Engineer: The target is the chaperone NapD from Psychromonas, and the binder is a nanobody.
Target sequence: MKEEELHVSSLIVHVKSEQILDLTNSIKTMPRAELVTVTEHGKAIVIIEAANQRQIMECIDQINDIDGVVHTSLVYHEFEKSTQNNSEEIQ
Starting binder sequence: QVQLQESGGGLVQAGGSLRLSCAASGSIDIIFMMGWYRQAPGKLRELVAAIFINGITKYADSVKGRFTISRDNAKNTVYLQMNSLKAEDTAVYYCNAKALDGDDVGDYWGQGTQVTVSS

Predicted structure:
């Protein structure tokens, strides 16, 4: 059952090329995550939708723990108040 | 590289409507997010609305119920329907797109279009 006020984040997942299929399969098991595309060199665009910031961060942590993931980077982060180049928020 | 072209800004009476358009062109594999930001004089730029490739939309609290973002994927164009405009909506509105071209993730901005709401 989804809450009506959902938080959204978009991230780049950097994965080793030989583990792209494993990443794809792992993300399919994550109800809060959707794989948009992945390049042949292992850059994946993932959208996360969850009820709150904690659930967003838990999902990111789960993705970081997938075997072959080198690191993740946030591309869109809007669940906090809007800022212009503000570095106060955890990214 | 991606180029963004805004149109549709102008002067409008309070309570009126405007529709902004932003067309993306250039070398693009995928645009996974498009949106609108605005900046009034002396203020920080703020998100107005965003639409993701999977159809999810987000709105600033100040515009919910009055503004609607939509996207035409065939034209790589995003629209912002602005209804019930207020003086506080006066700002320069900037189109933004986040796109993948090869292995490069880019964050692209238009030049901006002025929206002025008179009371």

Analyst: Every structure and every outcome discussed here is computed, not measured: these are predictions from a structural model, likely to hold but not verified by experiment.

Engineer: The first candidate makes four substitutions in the starting design: F52Y, I53P and N54T in CDR2, and D103A in CDR3. How does it do?

Analyst: It ranks far lower, so the starting design remains the running best. There, the binder's F52 sits against the target's V8, I47 and Y76, I53 against V36, and N54 hydrogen-bonds to E34. D103 hydrogen-bonds to T39 and H41, and its backbone does the same to K43. The model finds no reliable pose for the candidate, so its new contacts can't be read. One likely factor is that alanine at 103 cannot replace the aspartate's side-chain hydrogen bonds, but the four changes aren't separated.

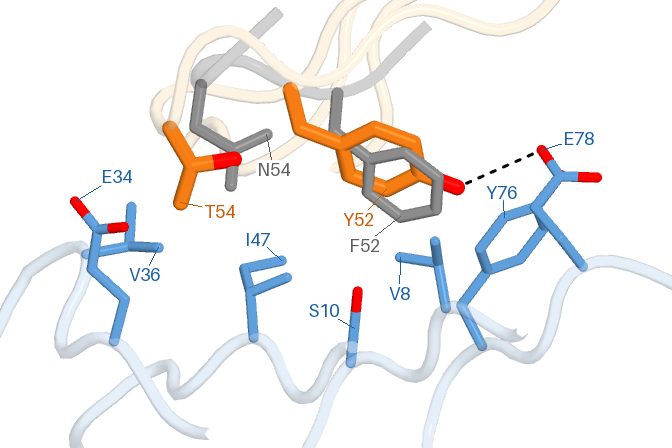
Binder substitutions F52Y and N54T near target residues V8, E34, I47 and Y76, with the old side chains in gray, the new ones in orange and the target in blue. These views use one predicted model apiece and draw its polar contacts as dashes; only those that persist from model to model count as bonds in the text.

Engineer: What about N54K with K58Y, both in CDR2?

Analyst: This pair scores far below the running best and is dropped. In the starting design, the binder's K58 forms a salt bridge with the target's E78, lies along V8, and hydrogen-bonds to the backbone of L6. N54 again supplies the hydrogen bond to E34. No dependable pose emerges with the pair in place. Tyrosine has no positive charge to offer E78, which may contribute, though N54K could matter as much.

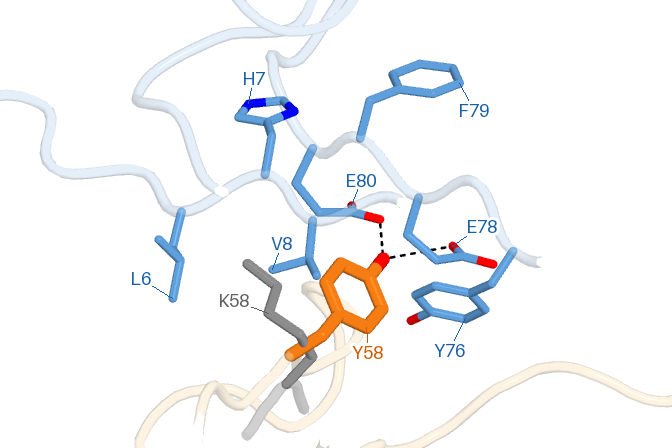
Binder substitution K58Y near target residues L6, V8, Y76 and E78.

Engineer: Next, I56L in CDR2 and G102A in CDR3.

Analyst: The candidate ranks lower, by a plain but not drastic margin, and the starting design stays in front. I56 rests on the target's E49; L56 keeps that contact and adds V8. G102 only grazes T39, and A102 has no lasting contact at all. Elsewhere, the binder's K58 loses its contact with V8. The gain and the loss at V8 roughly offset each other, so the contacts don't clearly explain the drop, and neither substitution can be singled out.

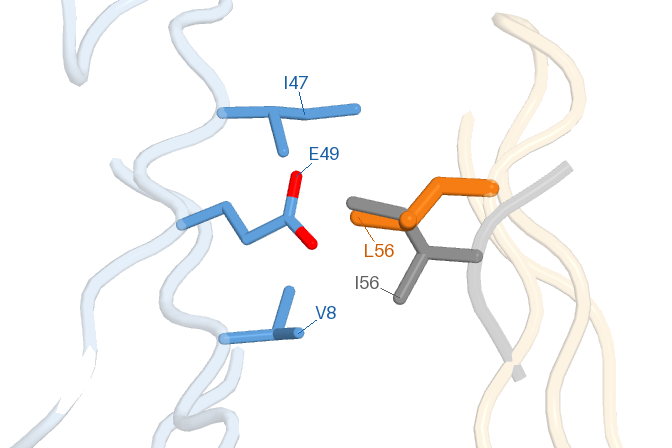
Binder substitution I56L near target residues V8, I47 and E49.

Engineer: Then F52L and K58N in CDR2, plus V105L in CDR3?

Analyst: Together they are predicted to destabilize the complex strongly, and none is kept. L52 still touches V8, I47 and Y76, while L105 keeps I12 and adds V75. N58, however, gives up the salt bridge to E78 and the contact with V8, leaving a hydrogen bond to the backbone of F79. The binder also shifts: L47, A50 and K64 gain contacts with E78, Y76 and E80, while L100 loses T39. The missing charge pair at 58 is a reasonable suspect, not a proven cause.

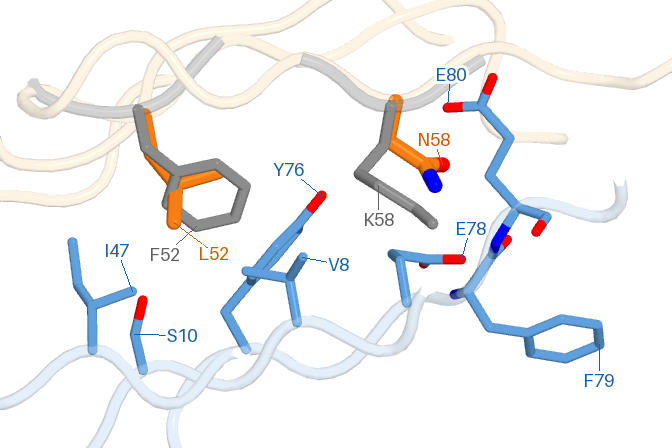
Binder substitutions F52L and K58N near target residues V8, I47, Y76, E78 and F79.

Engineer: Position 58 again, this time K58L, together with M33I in CDR1.

Analyst: This candidate ranks higher and becomes the running best, so I33 and L58 carry forward. I33 keeps M33's contact with Y76. L58 loses the lysine's salt bridge and hydrogen bond but now lies against L6, V8 and E78. The pose shifts, bringing F32 to S10, L47 to E78, and the backbone of Y59 into a hydrogen bond with E80. A nonpolar leucine plausibly suits L6 and V8, though the pair was tested together.

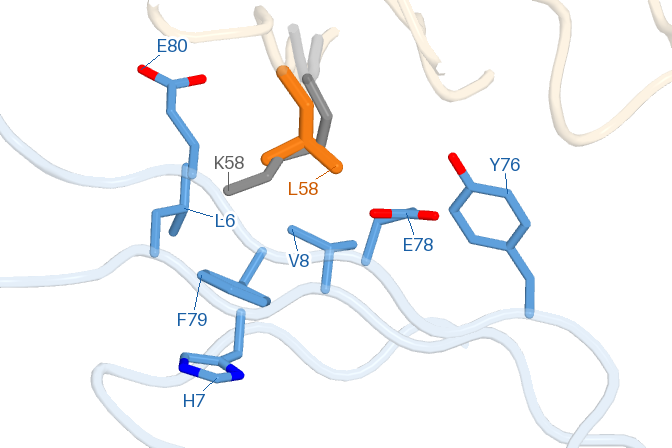
Binder substitution K58L near target residues L6, V8, Y76 and E78.

Engineer: On that design, the next candidate has I30P in CDR1, L58V in CDR2, and G102N and D103E in CDR3.

Analyst: It scores far below the running best, which is unchanged. P30 only brushes T37, where I30 had a firm contact. V58 keeps E78 but loses L6 and V8, and Y59's backbone bond to E80 disappears. N102 has no stable contact. E103 retains the backbone bond to K43 and touches H41 and K43, but loses the hydrogen bonds to T39 and H41. V105 gains V75. Valine's smaller side chain may explain the lost contacts at 58; how much each change costs is unknown.

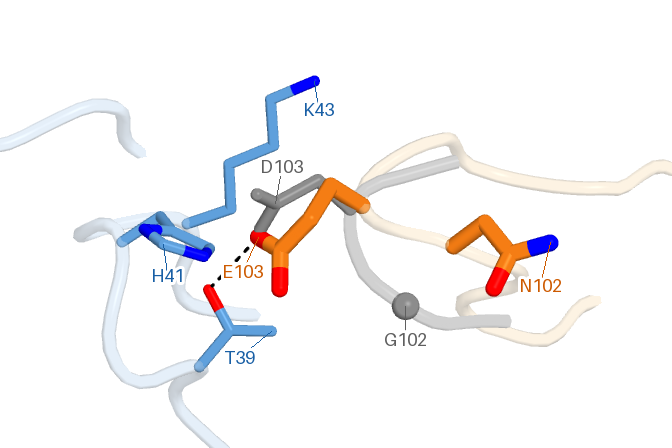
Binder substitutions D103E and G102N near target residues T39, H41 and K43.

Engineer: And I30G with G102S?

Analyst: This one ranks about level with the running best, so neither substitution is adopted. Glycine has no side chain to reach T37, and that contact goes. S102 lightly touches T39 and K43. Nearby, D103 loses its hydrogen bond to T39, and V105 trades I12 for V75. Small gains and losses may simply balance, which would suggest that the I30 contact is not indispensable.

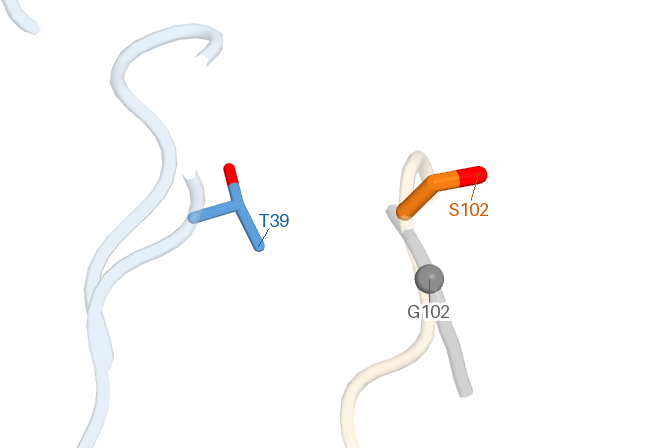
Binder substitution G102S near target residue T39.

Engineer: Now three in CDR3: K98F, D104E and G106Y.

Analyst: The trio is predicted to stabilize the complex, and all three join the running best. F98 keeps K98's contact with the target's Y76, E104 now skims K43, and D103 gains a contact with K43. Y106, like the glycine before it, has no steady contact with the target. An aromatic ring against Y76 is a sensible match and may be part of the gain, but the three substitutions were not tried separately.

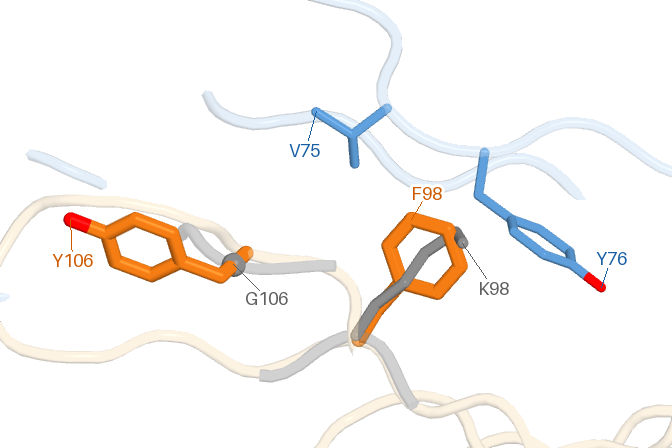
Binder substitutions K98F and G106Y near target residues V75 and Y76.

Engineer: Would F98Y do as well, paired with I56A?

Analyst: The pair ranks lower, though not by a large margin, and both are left out. Y98 holds on to Y76 and adds V75, so that position loses no contact. A56 is where contact shrinks: I56 reached V8 and E49, while alanine barely meets E49. Its small side chain probably leaves V8 uncovered. That makes I56A the likelier culprit, without clearing F98Y.

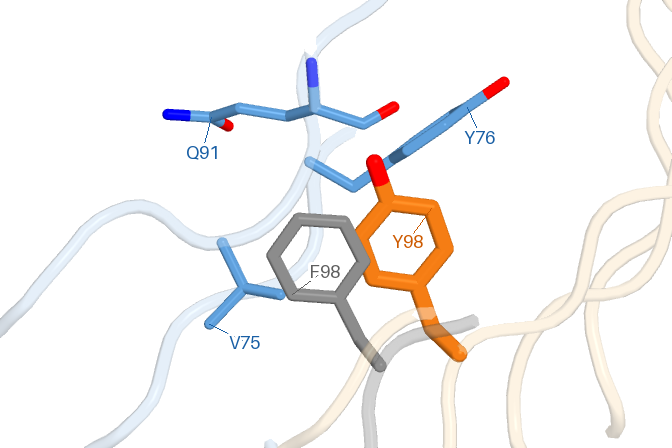
Binder substitution F98Y near target residues V75, Y76 and Q91.

Engineer: A broader set: I33Q, I56Y, E104I and V105E.

Analyst: This set is predicted to destabilize the complex severely, and the running best stands. Before the change, I33 meets Y76, I56 covers V8 and E49, E104 grazes K43, and V105 sits on I12. Afterwards the model cannot place the binder with any confidence. Putting a charged glutamate where valine met the nonpolar I12 is a probable problem, but it is one of four changes.

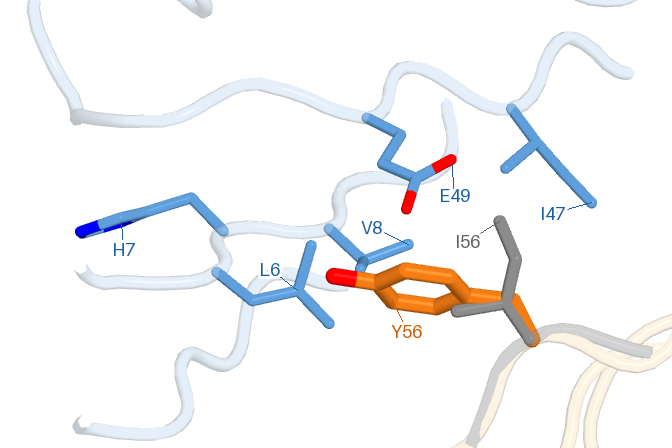
Binder substitution I56Y, laid onto the earlier design's pose, near target residues V8, I47 and E49.

Engineer: What happens with F52D, L58F and Y59R in CDR2, plus V105D in CDR3?

Analyst: The candidate ranks far lower and nothing is kept. The running best has F52 on V8, I47 and Y76, L58 on L6, V8 and E78, V105 on I12, and Y59's backbone bonded to E80. With the substitutions, no trustworthy pose remains. Aspartate at 52 would place a negative charge beside largely nonpolar side chains, a plausible source of trouble, and V105D poses a similar one.

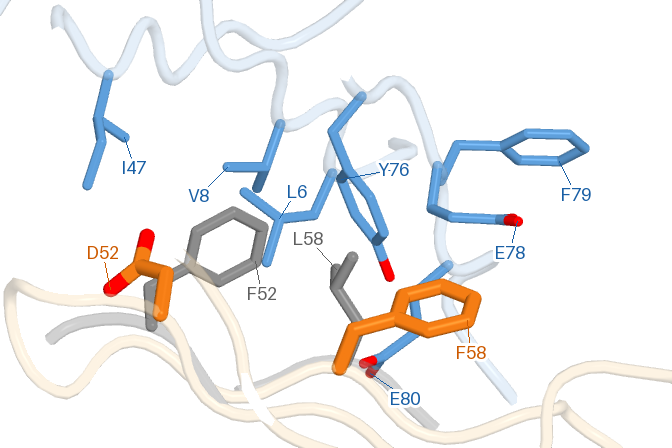
Binder substitutions F52D and L58F, laid onto the earlier design's pose, near target residues L6, V8, I47, Y76 and E78.

Engineer: I56L returns here, along with I28T in CDR1 and G102S and D107E in CDR3.

Analyst: It scores above the running best and replaces it, so T28, L56, S102 and E107 are all carried forward. The contacts hardly change. L56 covers V8 and E49, just as I56 did; positions 28 and 107 have no steady target contact before or after; and S102 loses G102's faint touch on T39. The contacts don't explain the gain. I56L appeared earlier in a lower-ranked pair with G102A, so its effect seems to depend on its surroundings or its partners.

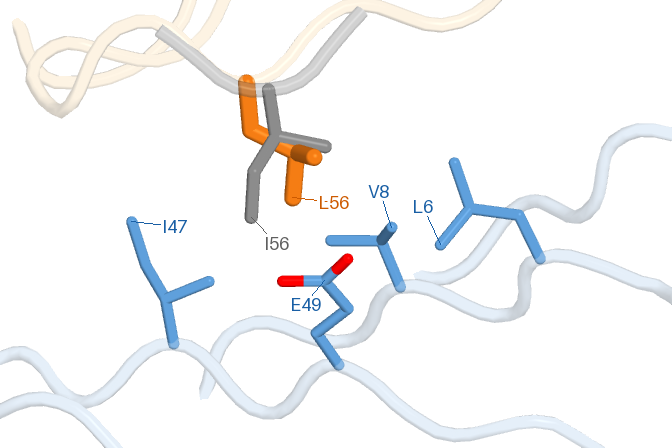
Binder substitution I56L near target residues L6, V8, I47 and E49.

Engineer: Next, F52G and L58Y, both in CDR2.

Analyst: The pair falls far below the running best and is rejected. F52 had covered V8, I47 and Y76, and L58 had covered L6, V8 and E78. The model no longer gives a clear pose. Glycine has no side chain to fill the space left by phenylalanine, which probably hurts, though L58Y may share the blame.

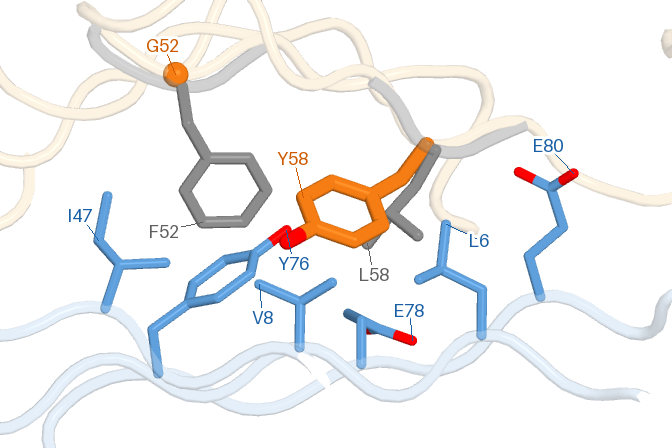
Binder substitutions L58Y and F52G, laid onto the earlier design's pose, near target residues L6, V8, I47, Y76 and E78.

Engineer: Then I30F and I33V in CDR1, with F98I in CDR3?

Analyst: They are predicted to destabilize the complex by a wide margin, so the running best holds. I30 had touched T37, while I33 and F98 both met Y76. The candidate has no reliable pose to compare. All three replacements are still nonpolar, so polarity is not the issue; losing the aromatic ring at 98 is one possible factor.

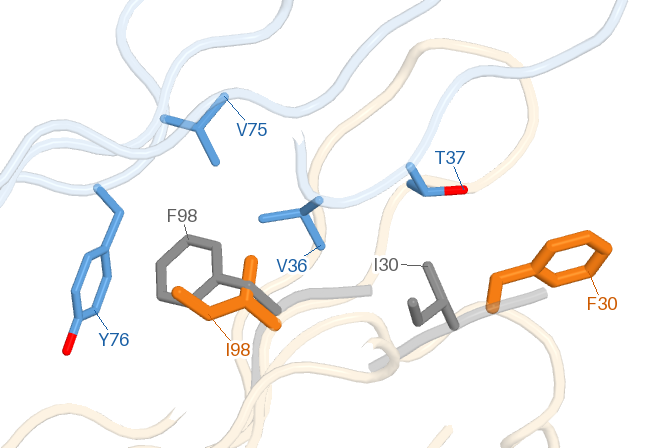
Binder substitutions F98I and I30F near target residues V36, T37, V75 and Y76.

Engineer: Four more: I33Y, F52M, N54Q and D103Q.

Analyst: This candidate ranks far lower, and none of the four is retained. At stake are I33's contact with Y76, F52's with V8, I47 and Y76, N54's hydrogen bond to E34, and D103's hydrogen bonds to T39 and H41. No settled pose follows. Glutamine at 103 is polar but lacks aspartate's negative charge, which may matter near K43, yet the result can't be assigned to any one change.

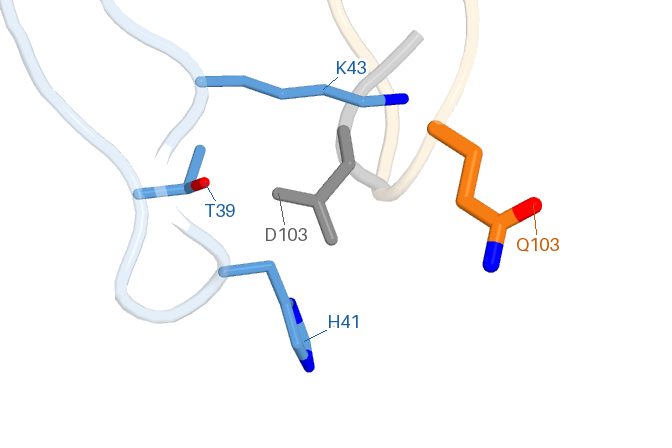
Binder substitution D103Q near target residues T39, H41 and K43.

Engineer: And L58N with F98N?

Analyst: It ranks far below the running best, which keeps L58 and F98. N58 gains hydrogen bonds to Y76 and E78 but loses L6 and V8. N98 swaps Y76 for V75. N54 picks up I47, while Y59 loses its backbone bond to E80, and K64 loses both E80 and its hydrogen bond to the backbone of K81. Polar asparagines probably make poor substitutes for two nonpolar side chains here.

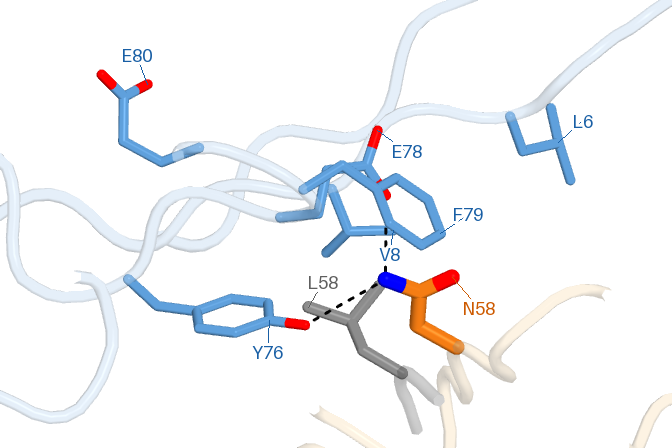
Binder substitution L58N near target residues L6, V8, Y76, E78 and F79.

Engineer: Which design comes out on top overall?

Analyst: The one carrying I28T, M33I, I56L, K58L, K98F, G102S, D104E, G106Y and D107E. It is predicted to rank far above the starting design.
Final binder sequence: QVQLQESGGGLVQAGGSLRLSCAASGSTDIIFIMGWYRQAPGKLRELVAAIFINGLTLYADSVKGRFTISRDNAKNTVYLQMNSLKAEDTAVYYCNAFALDSDEVYEYWGQGTQVTVSS

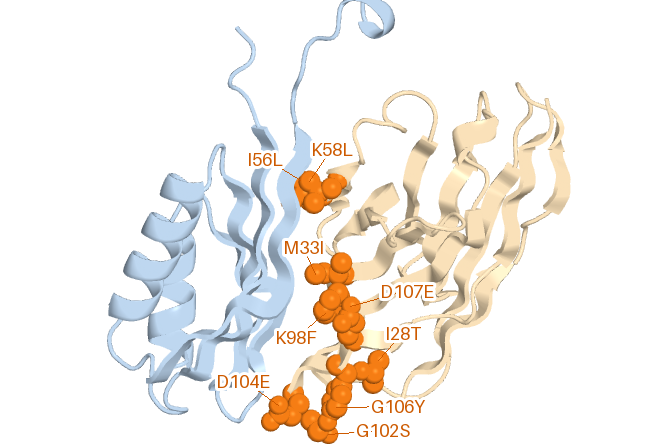
The whole final complex, with the target in pale blue, the binder in pale orange and the side chains that differ from the start as orange spheres.

Engineer: So what does this target want from a binder?

Analyst: The predictions favor a nonpolar CDR2 surface with polar contacts around it. F52 covers V8, I47 and Y76, and every candidate that replaces it ranks far lower, always with other changes present. At 58, leucine against L6 and V8 is the favored choice; valine, asparagine and the aromatics appear only in much weaker combinations. At 56, leucine or isoleucine covers V8 better than alanine does.

Y76 favors isoleucine at 33 and phenylalanine at 98. Tyrosine at 98 keeps the contact, but its own effect is unresolved. V105 suits I12 and V75, and acidic replacements there look risky.

For the polar contacts, the predictions favor keeping N54 for E34 and D103 for T39, H41 and K43. Even the close relatives N54Q and D103E occur only in far weaker candidates, though never alone. K64 also pairs its positive charge with E80. Position 30 looks more forgiving, since glycine there, alongside G102S, costs little.

The main things to avoid are charge or lost bulk at 52, asparagine at 58 and 98, and changes to N54 or D103 without testing them singly.